Biochemist: The target is a bacterial TfoX N-terminal domain-containing protein.

Target sequence: MAYNELLANRVREALIDFPDVEEKKMFKGITFMVDGKMCVSVSGDELMCRVDPMLTDEILERNGCRAMIHSGKIMKGFVYVDQSVLKNTAEFDYFINLCKAYNKVAKAAKSKKKA

Starting binder: SKKLKKLKKALKELKKKLKKEKKKGKSMDDLIDLIINFLAKNSSLSDDAKLDIMAEALDEIYGEDEEKYDEAFDQLMNKLVANAEKIFQ

This is the structural model for those sequences.
Amino acid sequence: MAYNELLANRVREALIDFPDVEEKKMFKGITFMVDGKMCVSVSGDELMCRVDPMLTDEILERNGCRAMIHSGKIMKGFVYVDQSVLKNTAEFDYFINLCKAYNKVAKAAKSKKKA
Amino acid sequence: SKKLKKLKKALKELKKKLKKEKKKGKSMDDLIDLIINFLAKNSSLSDDAKLDIMAEALDEIYGEDEEKYDEAFDQLMNKLVANAEKIFQ
């Protein structure tokens, strides 16, 4: 009752070619962790997308997108995308690809500490 | 309520400890671990309260450095997800 299972399945399918995908129950939904880094969450009928922080302001101008804000601060690189946007397959693909692209270049402090 | 007063006191002590450990030269990872442990001890809090605490704690130690704040929130989110079983029911 906490999150859209069909949306979670769409995300799962979109990430099937990535190694080491973990699913974590949190935020009354499911968060997909890829390569030890948060990639995207399904919360209710929305996605919480982790994207390049430089894209945040541009994305926030779009209908159905909103910032993650806590204690008066916008969390750069974290955006919520409403289900009305996600019903369009091209829009879903766009946001998922942004999440996948950022995950590949996000700081992997955990995986780089050995060198 | 007594529970709210206890939480506010514990959060105040967390902020003091974060500043003290930062002055000692503890790494960003070490400071984030203190926040993660605090959230695990207060797992019954709402999701919004947990995220607010994360934002407030990071503001205490990195509020004057937007680049470090953003980096710390990124890493804190990674560790939050990694510890989801302890922090979320």

Structural biologist: Every structure and binding outcome here is predicted rather than measured.

Biochemist: Should the binder variant D48E+V81Y bind worse than the starting design?

Structural biologist: Yes, it is predicted to bind far worse. Binder Val81, in helix 4, nestles among target Lys24, Met26, Thr31, Met33 and Met38. Tyrosine reaches target Phe27 but leaves Lys24, which also loses its salt bridge to binder Glu85. The ring may be too bulky, though binder position 48 also loosens its contact with target His70.

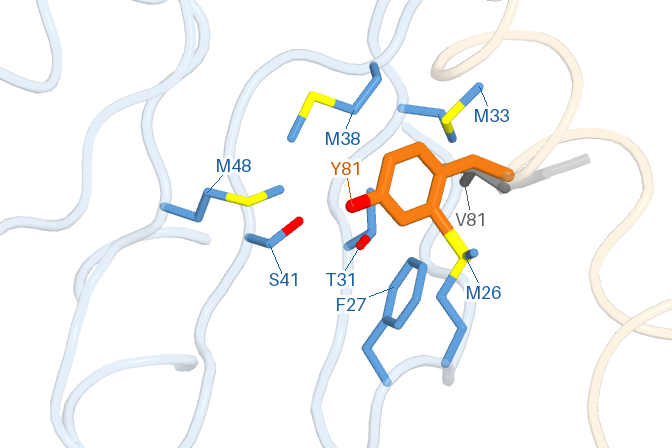
V81Y near target Met26, Phe27, Met33 and Met38, with the old side chain gray, the new one orange and target residues blue. In every panel, a dashed line is a polar contact in that particular model; the text goes by what most predictions agree on, which may be fewer bonds.

Biochemist: Could Y69F+N78D give a tighter hold?

Structural biologist: No, the modelled hold stays similar, so the starting binder remains the working design. Binder Phe69 lies against target Lys73 and Met75, as tyrosine does. Binder Asp78 keeps asparagine's hydrogen bond to the target Met38 backbone and turns the one with Arg50 into a salt bridge.

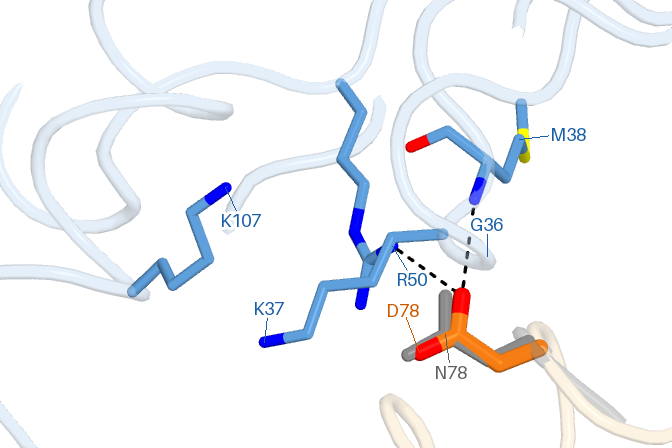
N78D beside target Lys37, Met38 and Arg50.

Biochemist: Tighter or looser after N78Y+A84E?

Structural biologist: Much looser, by prediction. No reliable binding arrangement emerges, so contacts cannot explain the result. Plausibly, tyrosine cannot replace binder Asn78's hydrogen bonds, and glutamate may fit poorly where binder Ala84 meets target Lys24 and Met26.

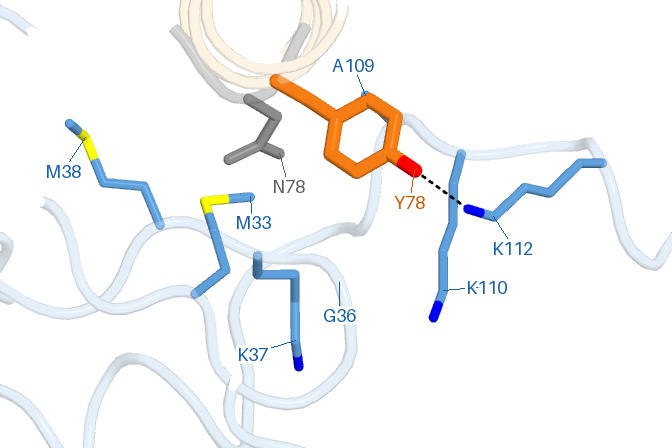
N78Y with target Met33, Gly36, Lys37 and Met38.

Biochemist: Would S43K+Y69F make binding worse or better?

Structural biologist: Better in the prediction, and this becomes the working design. Binder loop position 43 has no lasting target contact before or after. Binder Phe69 retains the packing against target Lys73 and Met75, while binder Asp59 now meets that lysine too. Both features also appear in the neutral Y69F+N78D variant, so the reason for the gain is unclear.

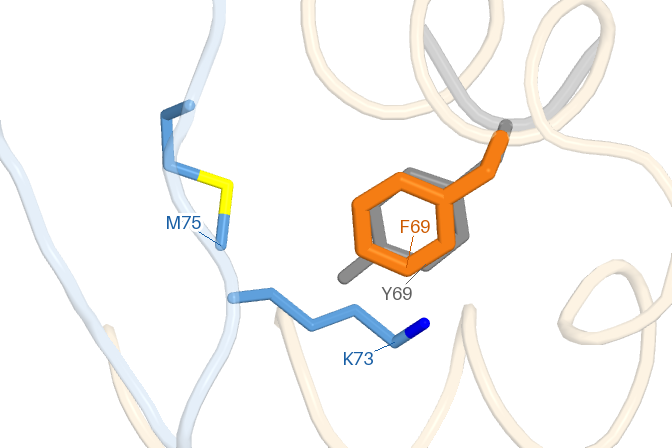
Y69F beside target Lys73 and Met75.

Biochemist: Should D29W+E66Y bind worse than the working design?

Structural biologist: Yes, weaker binding is expected. Binder Trp29, in helix 2, rests on target Lys110, which aspartate only grazes, while binder position 66 still just skims target Lys76. Binder Ala82 loses target Met33. Removing negative charges near two lysines may sacrifice some attraction.

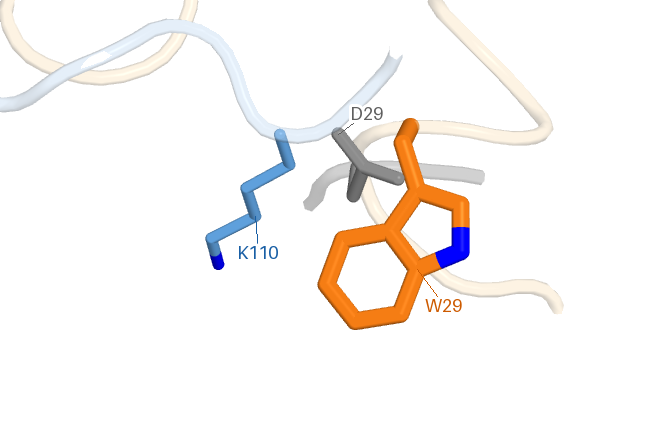
D29W beside target Lys110.

Biochemist: Could N78D+V81F tighten the hold?

Structural biologist: No, the computed hold is far looser. Binder Asp78 forms salt bridges with target Arg50 and Lys110, but binder Phe81 loses valine's contact with target Lys24, and binder Met77 leaves target Met38 and Met68. Since N78D is tolerated alongside Y69F, I suspect the aromatic ring crowds this methionine-rich patch.

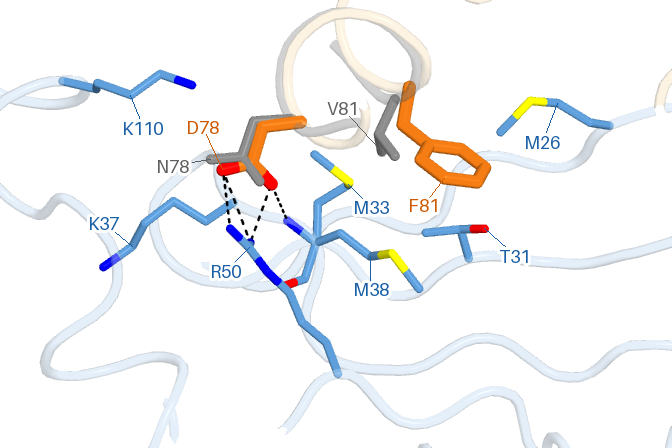
N78D+V81F among target Met26, Met33, Met38 and Arg50.

Biochemist: Tighter or looser with D48Q?

Structural biologist: Predicted to be looser. Either side chain at this helix 3 position only brushes target His70, while binder Met77 loses target Met68. The missing charge may matter, but the local contacts don't show why.

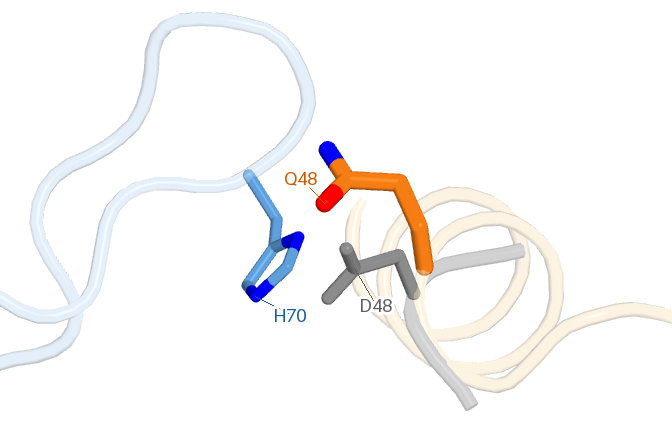
D48Q beside target His70.

Biochemist: Hypothetically, is D74G worse or better for binding?

Structural biologist: Better, as modelled, and it is carried forward. Surprisingly, binder Asp74 in helix 4 gives up a salt bridge with target Arg50, and glycine scarcely reaches target Arg50 or Phe78. Binder Asp48 regains its packing against target His70. Glycine usually destabilizes helices, but dropping this side chain may let the surfaces settle together.

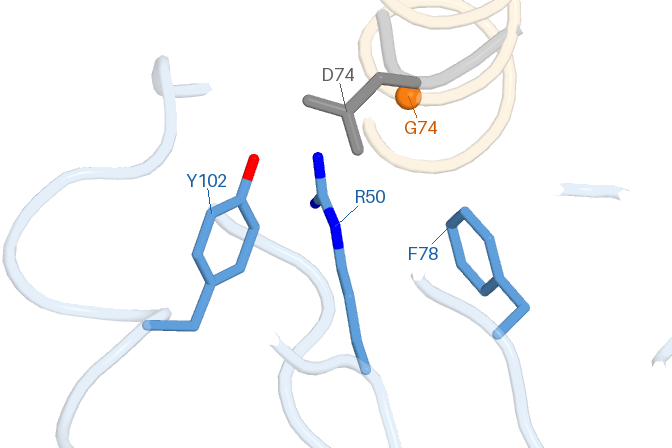
D74G near target Arg50, Phe78 and Tyr102.

Biochemist: Should we expect F69A+N78Y to bind worse?

Structural biologist: Yes, the prediction is far worse, and the binder shifts position. Binder Ala69 no longer reaches target Lys73 and Met75. Binder Tyr78 lies against target Met33 and Gly36, abandoning hydrogen bonds to Arg50 and the Met38 and Lys107 backbones. Either loss could contribute.

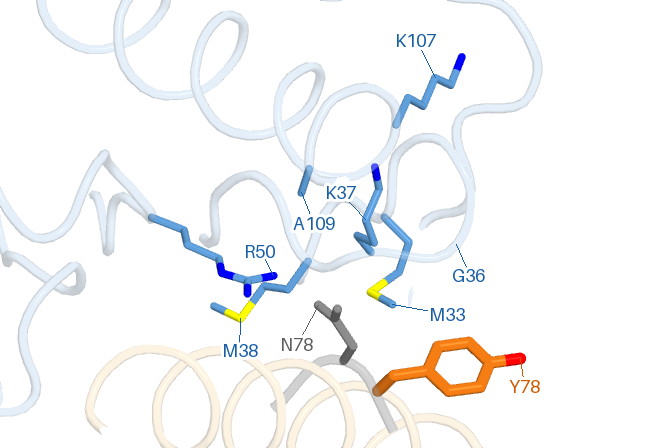
N78Y near target Met33, Gly36, Met38 and Arg50.

Biochemist: Could E56M+A82M strengthen the grip?

Structural biologist: No, the predicted grip is similar, so neither is kept. Binder position 56 stays at the fringe of target Ser71. Binder Met82 keeps alanine's contact with target Met33 and adds Ala109, without evident benefit.

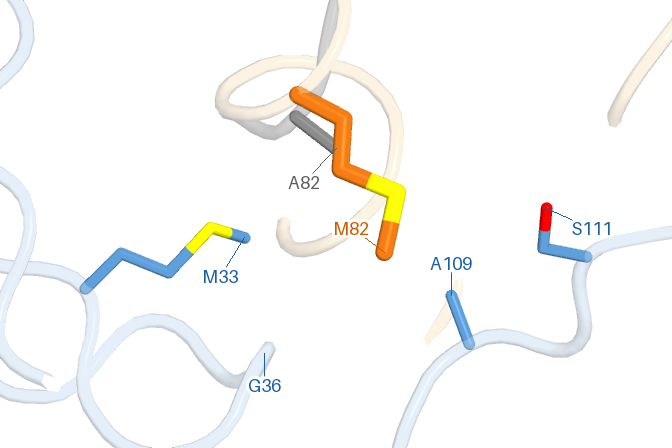
A82M beside target Met33 and Ala109.

Biochemist: Tighter or looser after N78M+A82L?

Structural biologist: Far looser in the model. Binder Met78 touches target Lys37, Arg50, Ala108 and Ala109, but lacks asparagine's hydrogen bonds, probably a costly trade. Binder Leu82 also engages target Met33 less than alanine does, and binder Val81 loses target Met38.

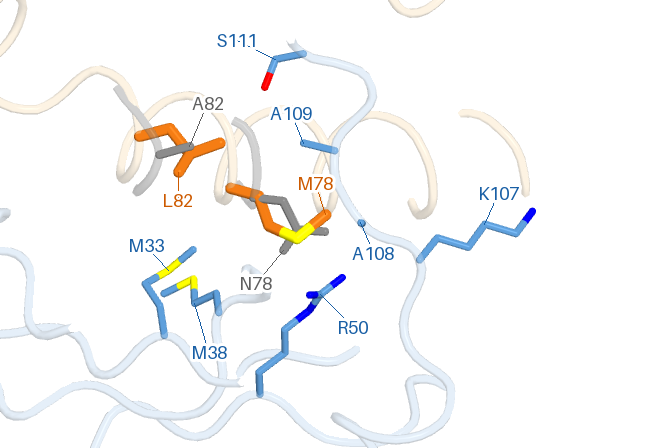
N78M+A82L near target Met33, Arg50, Ala108 and Ala109.

Biochemist: Would L51I+E85P make a worse binder or a better one?

Structural biologist: Worse, by prediction. Binder Ile51, in helix 3, keeps leucine's contacts with target Phe27 and His70 but misses Met68. Binder Pro85 forfeits the salt bridge to target Lys24 and may distort helix 4. Their effects cannot be separated here.

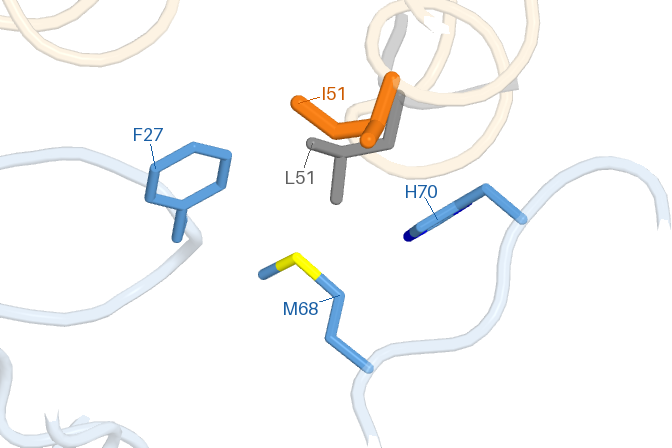
L51I among target Phe27, Met68 and His70.

Biochemist: Should D47E+N78D bind worse than the working design?

Structural biologist: No, it is predicted to bind better, and both substitutions are adopted. Binder Glu47 still rests on target Phe27, with its hydrogen bond moving from the Lys28 backbone to that of Phe27. Binder Asp78 pairs with target Arg50 and retains the Met38 backbone bond, while binder Glu66 gains a salt bridge to target Lys76. Acidic groups seem to suit this basic surface, but neither substitution earns sole credit.

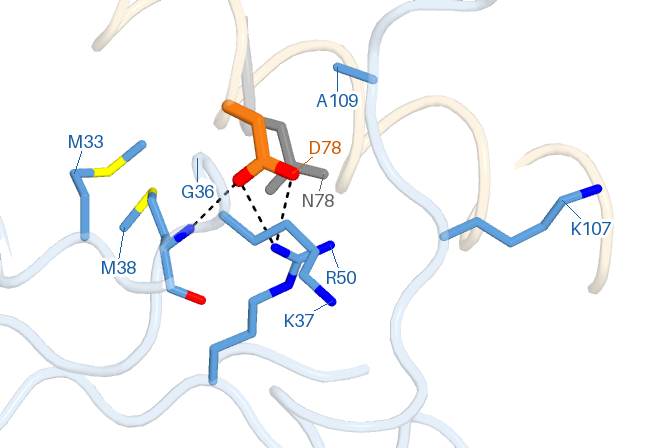
N78D near target Lys37, Met38, Arg50 and Lys107.

Biochemist: Could E47D+V81I give a firmer hold?

Structural biologist: No, the computed hold is about the same, and the working design stands. Binder Asp47 touches target Phe27 without the backbone bond. Binder Ile81 keeps valine's contacts with target Lys24, Met26, Met33 and Met38, suggesting room for a slightly larger aliphatic group.

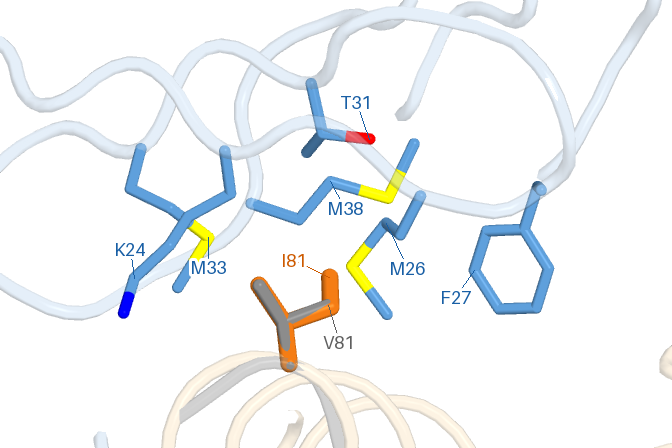
V81I among target Lys24, Met26, Met33 and Met38.

Biochemist: Tighter or looser with D78Y?

Structural biologist: Much looser binding is predicted. Binder Tyr78 moves onto target Met33 and Gly36, losing the Arg50 salt bridge and Met38 backbone bond. This lone substitution pins the damage on position 78, which apparently needs a small hydrogen-bonding group.

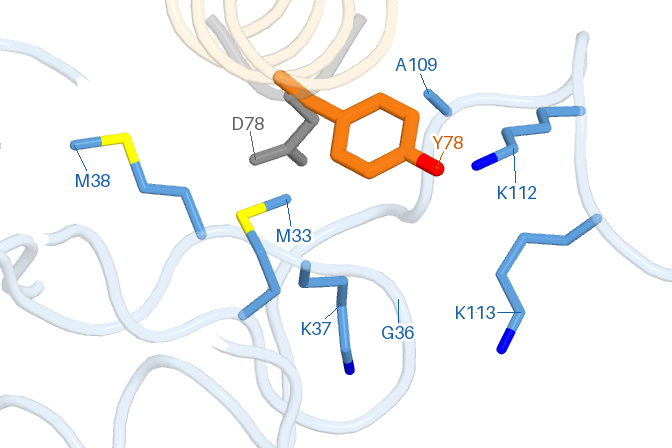
D78Y beside target Met33, Gly36, Lys37 and Met38.

Biochemist: Would E56I+K79R be worse or better?

Structural biologist: Neither, as modelled, so they are left out. Binder Ile56 meets target Ser71 more fully than glutamate does, and binder Arg79 lies against target Ala109 just as lysine does. Both positions appear tolerant.

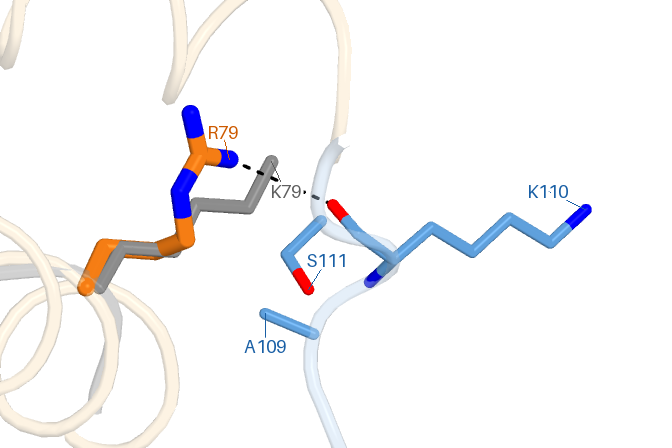
K79R near target Ala109, Lys110 and Ser111.

Biochemist: Should L51V+D78W weaken binding?

Structural biologist: Yes, a large drop is expected. The shorter binder Val51 keeps target His70 but loses Phe27. Binder Trp78 hydrogen-bonds to the target Gly36 backbone, yet gives up the links to Arg50 and Met38, echoing tyrosine.

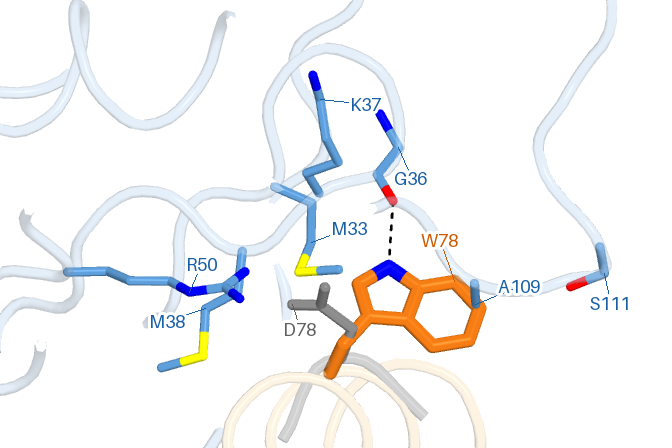
D78W near target Met33, Gly36, Met38 and Arg50.

Biochemist: Which design comes out best overall?

Structural biologist: The one carrying S43K+D47E+Y69F+D74G+N78D. It is predicted to bind far better than the start, with a confidently modelled interface.

Its sequence: SKKLKKLKKALKELKKKLKKEKKKGKSMDDLIDLIINFLAKNKSLSEDAKLDIMAEALDEIYGEDEEKFDEAFGQLMDKLVANAEKIFQ

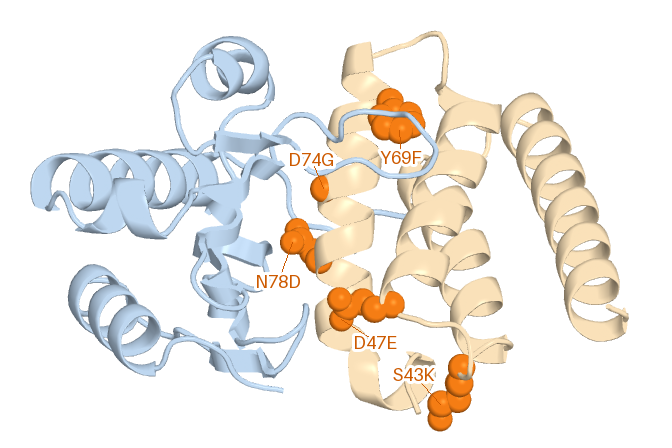
The final complex, with the target pale blue, the binder pale orange and side chains that differ from the start as orange spheres.

Biochemist: What does this target want from a binder?

Structural biologist: The predictions favor a hydrophobic face on helices 3 and 4. Binder Leu51, Phe69, Phe73, Met77, Leu80 and Val81 cover the target's exposed methionines, Phe27 and Phe78. Around them, binder Asp59, Glu66 and Glu71 pair with target lysines.

They also favor aspartate or asparagine at binder position 78, linking target Arg50 and the Met38 backbone. Elsewhere on the binder, they prefer valine or isoleucine at 81, glycine over aspartate at 74, and aspartate over glutamine at 48.

They argue against large hydrophobic side chains at binder position 78. On the less certain evidence of paired substitutions, they also disfavor aromatic rings at 81, beta-branched replacements for Leu51, alanine at 69 and proline at 85.